Client: The target is the type III secretion protein HrpB1_HrpK from Burkholderiales. Its helical site mixes greasy methionines and leucines with charged arginines and aspartates. How does a minibinder cover the former while accommodating the latter?

The target sequence is: MNVAAQYGLPLSPAPLPAQPQRSSAAYQVELVRRLVSTMMVGQMHAQFDDVAYLFRTLSTMLGDNRHLRITLALASAIGGETQPARELLTEGMDDWPGAESAKISVALALKIAGDPEWIRLCEETLAVSNDGDARRFARQLLDQADSRT

The starting binder is: MSKKLEGLSPEEQIDVVDSYITDEELDEEVDKMSPEEVEKYVEFFMLMYSALGFPPPKEDEKETEKGEKLYLKLYKKYKQ

Modelled complex:
């Protein structure tokens, strides 16, 4: 089960690509956007080794890959895999910037994968969170599920 | 062994992955999706754009890369 082996990059000890040009901050933000969108093309076309490589490139560019792990959890969830999302919850996200919204992003990955735990996460946020963005996000997810039944 | 992206700049990696599918094949893939699949992809894109802090592509913008074209095709179908 190679997929469950951490979504690890199938990296050899071969050297990383030459460092990308570090241009203006706007170019770097746009390049990150382009790379993440490209991961979804690879995901849709079942090029999972390329998706893993793109994830590694993004991780190197960002230096802090916590939000990128959410992106990976969402991409994996489209294929029915919940392990990346569950790893984030198990490790804990309380020290993340925007931790409560980030937890609802993980709940969305669980929802996409069909894992009903997303409901509990959303309801807990509505019950105890003072983070207005997280509460709006949680309500949106719950409302979307109700309107589709 | 097959490391199509190894040694490439990020821009070159985008070009390689974009070459895997034509615009026509991208249309066909989106056309085949159930409403449930379309919703999952749209939710992913909307979250990704929000988490990274930039707006999604607008319907009237021209996009040259497959990832943003994919989003726009999915969003159009999602609104149907």
């Amino acid at each position: 089960m190679n997929v469950a082996a951490q979504y690890g990059l199938p990296l050899s000890p071969a050297p990383l690509p030459a460092q990308p040009q570090r241009s203006s901050a706007a170019y770097q933000v746009e390049l990150v956007r382009r790379l993440v969108s490209t991961m979804m093309v690879g995901q849709m076309h079942a090029q999972f080794d390329d998706v893993a490589y793109l994830f590694r490139t993004l991780s190197t560019m960002l230096g802090d890959n916590r939000h990128l792990r959410i992106t990976l959890a969402l991409a994996s969830a489209i294929g029915g895999e919940t392990q990346p999302a569950r790893e984030l919850l198990t490790e804990g996200m309380d020290d993340w910037p925007g931790a409560e919204s980030a937890k609802i992003s993980v709940a969305l990955a669980l929802k996409i994968a069909g894992d009903p735990e997303w409901i509990r996460l959303c309801e807990e946020t509505l019950a105890v969170s003072n983070d207005g963005d997280a509460r709006r996000f949680a309500r949106q997810l719950l409302d979307q599920a109700d309107s589709r039944t | 062994m097959s490391k199509k992206l190894e040694g490439l700049s990020p821009e070159e990696q985008i070009d390689v992955v974009d070459s895997y599918i034509t615009d026509e094949e991208l249309d066909e893939e989106v056309d085949k999706m159930s409403p449930e699949e379309v919703e999952k992809y749209v939710e992913f894109f909307m979250l990704m754009y929000s988490a990274l802090g930039f707006p999604p592509p607008k319907e009237d913008e021209k996009e040259t890369e497959k990832g943003e074209k994919l989003y726009l095709k999915l969003y159009k179908k999602y609104k149907q």

Consultant: Single edits offer clues. All structures and binding effects here are computed, so they are plausible estimates rather than measurements.

Client: What does P to L at position 10 do, in the binder's first helix?

Consultant: The predicted effect is strongly negative, so proline stays. Leucine keeps proline's contacts with target L31, L35 and M61 but loses T57, and binder Q13 loses its hydrogen bond to that threonine. The helix may sit less well, though the cause is uncertain.

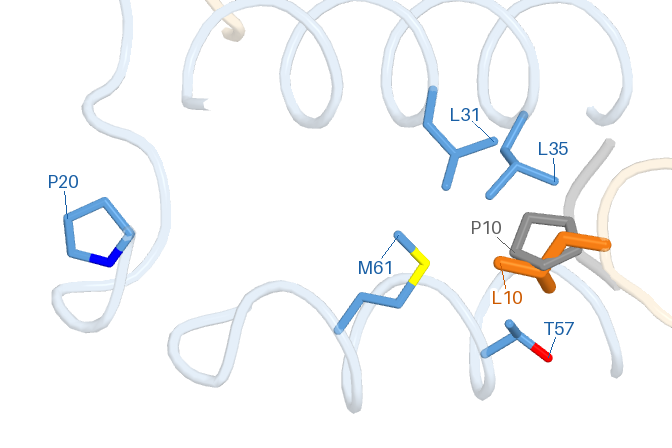
P to L at position 10, with the old side chain gray, the new one orange and target residues, including L31, L35, T57 and M61, blue. Only one of the repeated predictions is pictured each time, with dashes for its possible hydrogen bonds; the text follows the consensus of the predictions, so the two can differ.

Client: And Q to A at position 13, along that helix?

Consultant: Predicted binding is about unchanged, and the edit is not kept. Glutamine lies against target Y53, L54 and T57, hydrogen bonding to the last, while alanine only grazes Y53 and L54. That bond seems dispensable, although new ones elsewhere may compensate.

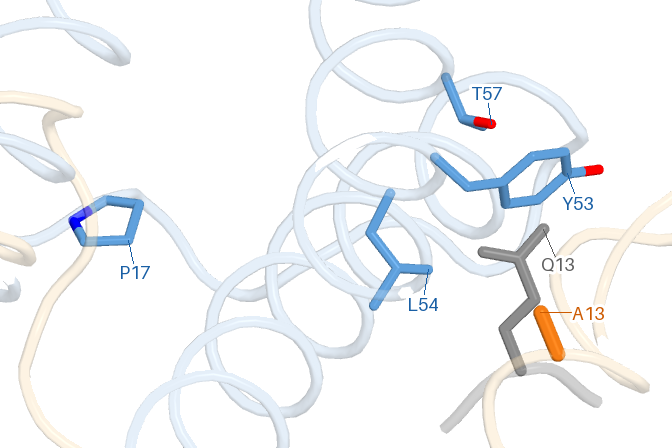
Q to A at position 13, with target Y53, L54 and T57.

Client: What about L to G at position 47, in the third helix?

Consultant: This variant is expected to be a stronger binder and becomes the best design so far. Leucine rests on target L74, S105 and F137, whereas glycine hardly reaches the target. However, binder E43, M48 and A51 gain contacts with target I112, M39 and I70, respectively. Glycine usually destabilizes helices, but removing bulk may let this one settle closer.

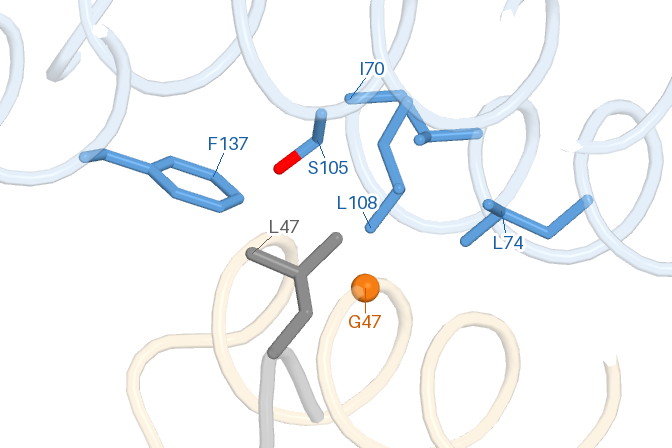
L to G at position 47, with target I70, L74, S105 and F137.

Client: Building on that, F to W at position 45?

Consultant: A much weaker binder is expected, so phenylalanine remains. It sits on the third helix against target S37 and M40. Tryptophan keeps only M40 and the binder shifts, suggesting that the larger ring does not fit.

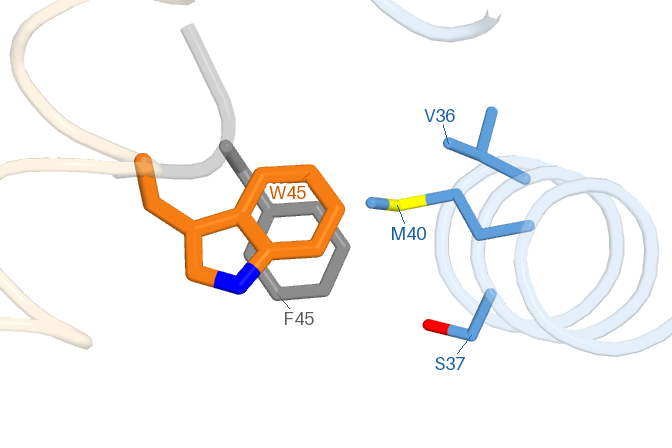
F to W at position 45, with target V36, S37 and M40 and the old binder laid onto the new pose.

Client: How does E to T at position 29 fare, in the second helix?

Consultant: The predicted effect is neutral, and glutamate stays. Threonine still touches target M44 but gives up the hydrogen bond to target H45, which apparently matters little.

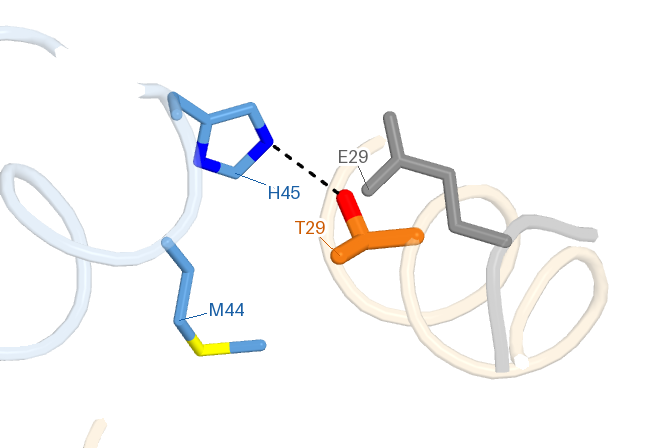
E to T at position 29, with target M44 and H45.

Client: And G to H at position 53, in the loop after the third helix?

Consultant: The predicted effect is strongly negative, and the edit is dropped. Glycine only brushes target V3, and the histidine variant cannot be placed reliably, so contacts offer no explanation. The loop may need a backbone shape that glycine adopts easily.

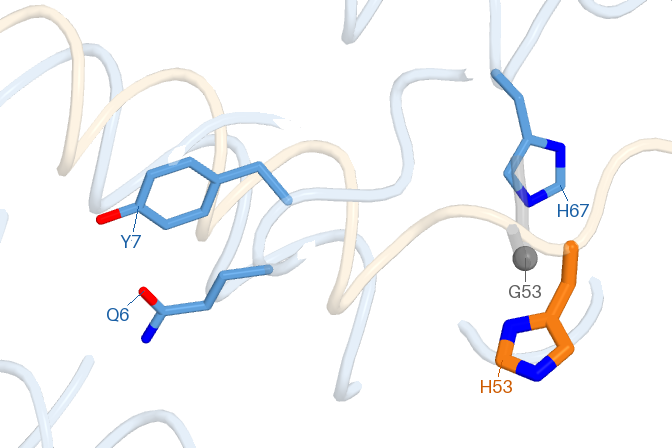
G to H at position 53, with target Q6, Y7 and H67.

Client: Next door, what about F to L at position 54?

Consultant: The predicted effect is positive, making this the best design so far. Leucine retains the ring's contacts with target V32 and R33 but loses V29. Target R33 also gains a hydrogen bond to the backbone of binder P55 and a salt bridge to binder E61. The smaller side chain may help the loop fit around that arginine.

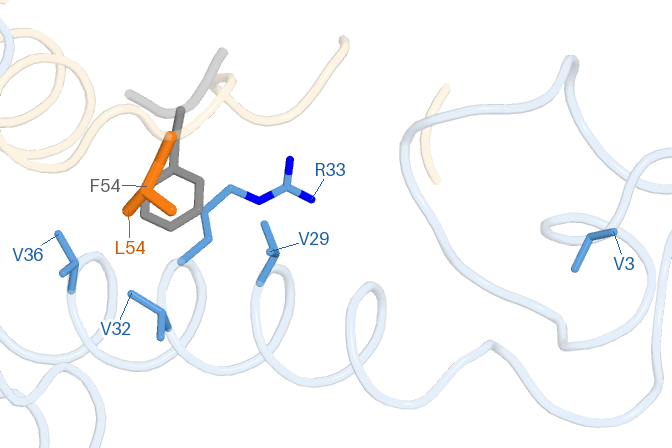
F to L at position 54, with target V29, V32 and R33.

Client: Back in the first helix, P to W at position 10?

Consultant: It is expected to bind about as well as the best design so far, which keeps proline. Tryptophan holds target L31 and L35 and trades T57 and M61 for R34. Proline is therefore not essential, and neither bulk nor losing its T57 contact readily explains the leucine result.

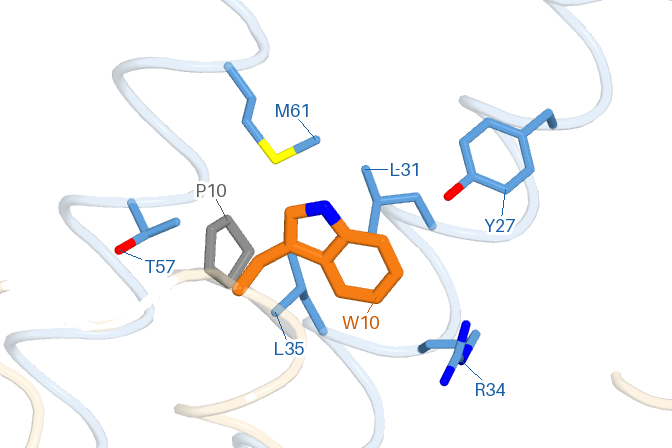
P to W at position 10, with target L31, R34, L35, T57 and M61.

Client: What happens with F to A at position 44, in the third helix?

Consultant: This is expected to be a much stronger binder, and the edit is carried forward. Phenylalanine contacts target M40, Q43, L74, A75 and I78. Alanine keeps just M40 and I78, while binder M48 now reaches target A75. The ring may have been propping the helices apart, so touching more residues need not mean fitting better.

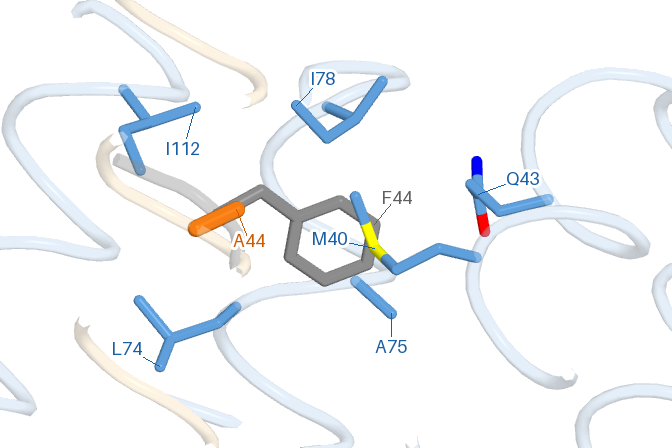
F to A at position 44, with target M40, L74, A75 and I78.

Client: And E to L at position 11, in the first helix?

Consultant: Little change is predicted, so glutamate remains. It hydrogen bonds to target Y27 and leans on L31, both of which leucine only skims. These contacts seem to contribute little.

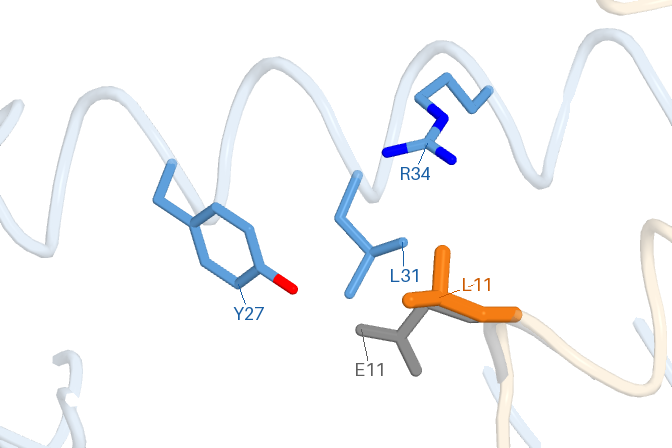
E to L at position 11, with target Y27, L31 and R34.

Client: In the fourth helix, E to L at position 68?

Consultant: The predicted effect is neutral, and the edit is left out. The salt bridge to target R33 disappears, and leucine makes little contact in its place. Other binder groups around that arginine may suffice.

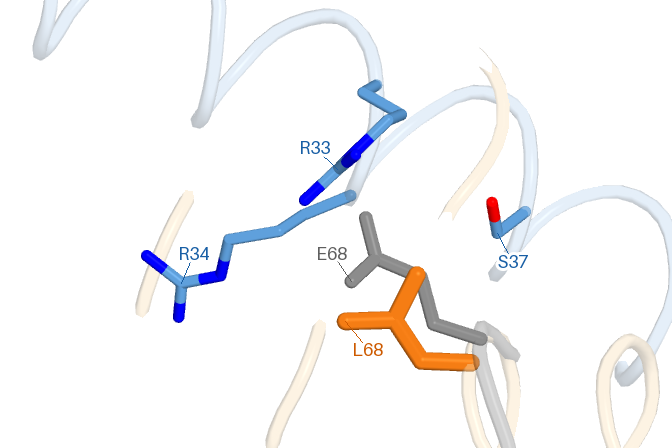
E to L at position 68, with target R33, R34 and S37.

Client: What about E to V at position 6, in the opening loop?

Consultant: Expected binding stays level, and glutamate is retained. Valine rests against target Y53, which glutamate scarcely meets, but a small greasy contact from a loop may be worth little.

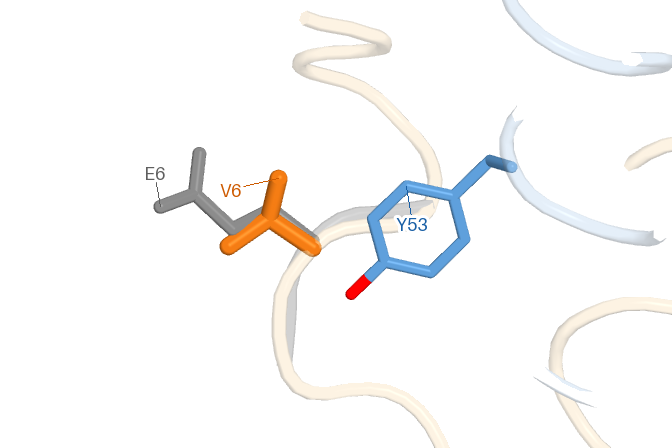
E to V at position 6, with target Y53.

Client: And Y to A at position 20, in the first helix?

Consultant: Neither a stronger nor a weaker binder is expected, so tyrosine stays. Alanine loses the packing against target Q47 and D50 and the hydrogen bond to D50. Binder V17 picks up contact with that aspartate, perhaps offsetting the loss.

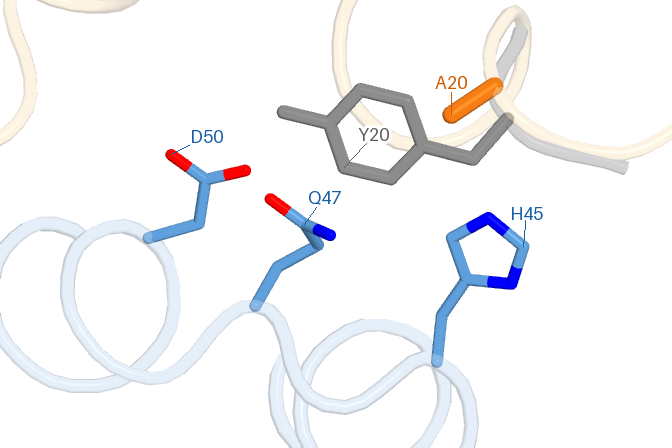
Y to A at position 20, with target H45, Q47 and D50.

Client: How about M to E at position 48, in the third helix?

Consultant: This variant is expected to be a far weaker binder and is set aside. Methionine nestles among target V36, M40, T71, L74 and A75. Glutamate merely grazes target H67, with the binder in a different pose. Burying a charge in that mostly nonpolar patch is probably too costly.

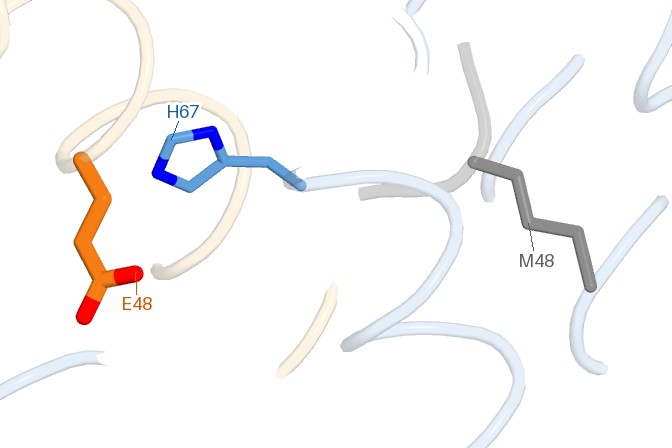
M to E at position 48, with target H67 and the old binder laid onto the new pose.

Client: Returning to the opening loop, E to I at position 6?

Consultant: No real change is predicted, and the edit is not adopted. Like valine, isoleucine makes fuller contact with target Y53 than glutamate does, with no apparent benefit.

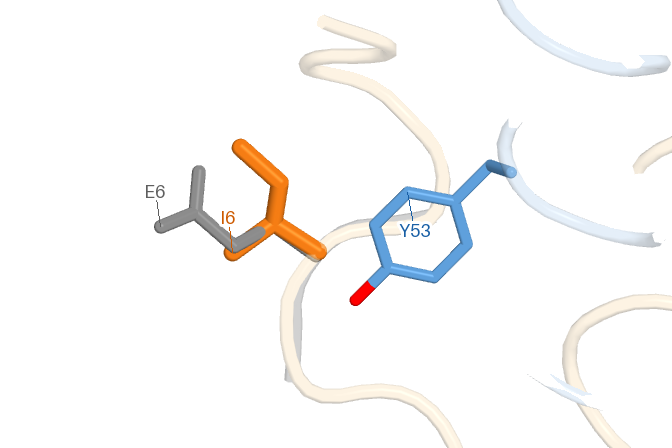
E to I at position 6, with target Y53.

Client: And P to W at position 57, in the loop after the third helix?

Consultant: The predicted effect is neutral, leaving proline in place. Tryptophan keeps the contact with target R33, adds R34 and hydrogen bonds to S37. Binder E68 loses its salt bridge to target R33, so gains and losses may cancel.

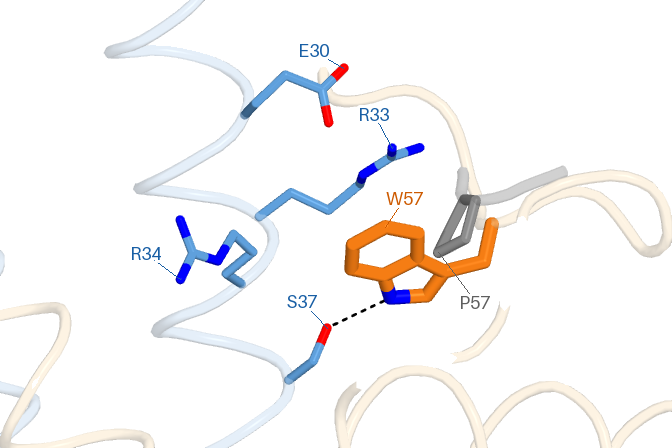
P to W at position 57, with target R33, R34 and S37.

Client: Which design comes out best overall?

Consultant: The one combining L to G at position 47, F to L at position 54 and F to A at position 44. It is expected to be a much stronger binder than the start, and its interface is predicted with confidence.

Its sequence is: MSKKLEGLSPEEQIDVVDSYITDEELDEEVDKMSPEEVEKYVEAFMGMYSALGLPPPKEDEKETEKGEKLYLKLYKKYKQ

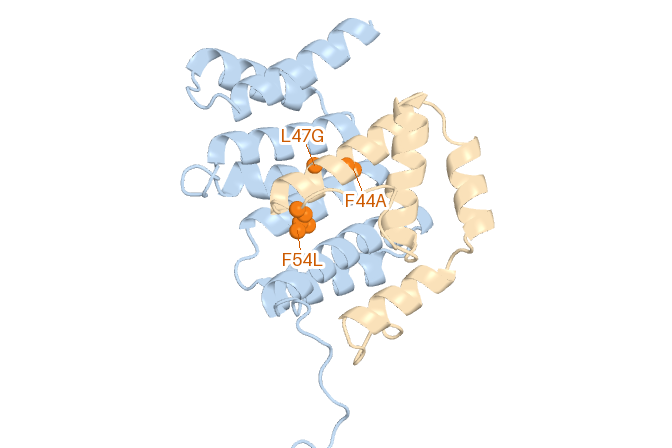
The whole final complex, with the target pale blue, the binder pale orange and side chains that differ from the start as orange spheres.

Client: So what does this target want from a binder?

Consultant: The predictions favor a closely fitting third helix, with small residues at binder positions 44 and 47. Beside them, nonpolar M48 fills the patch around target V36, M40 and L74, and binder F45 lies against target S37 and M40. In the following loop they favor glycine at 53 and leucine over phenylalanine at 54, with backbone groups and acidic side chains meeting target R33.

They disfavor glutamate at binder position 48, tryptophan at 45, histidine at 53 and leucine at 10, where proline or tryptophan serves. The polar contacts of binder positions 11, 13, 20, 29 and 68 each appear expendable on their own, and extra hydrophobic contact at 6 or 57 brings no predicted gain.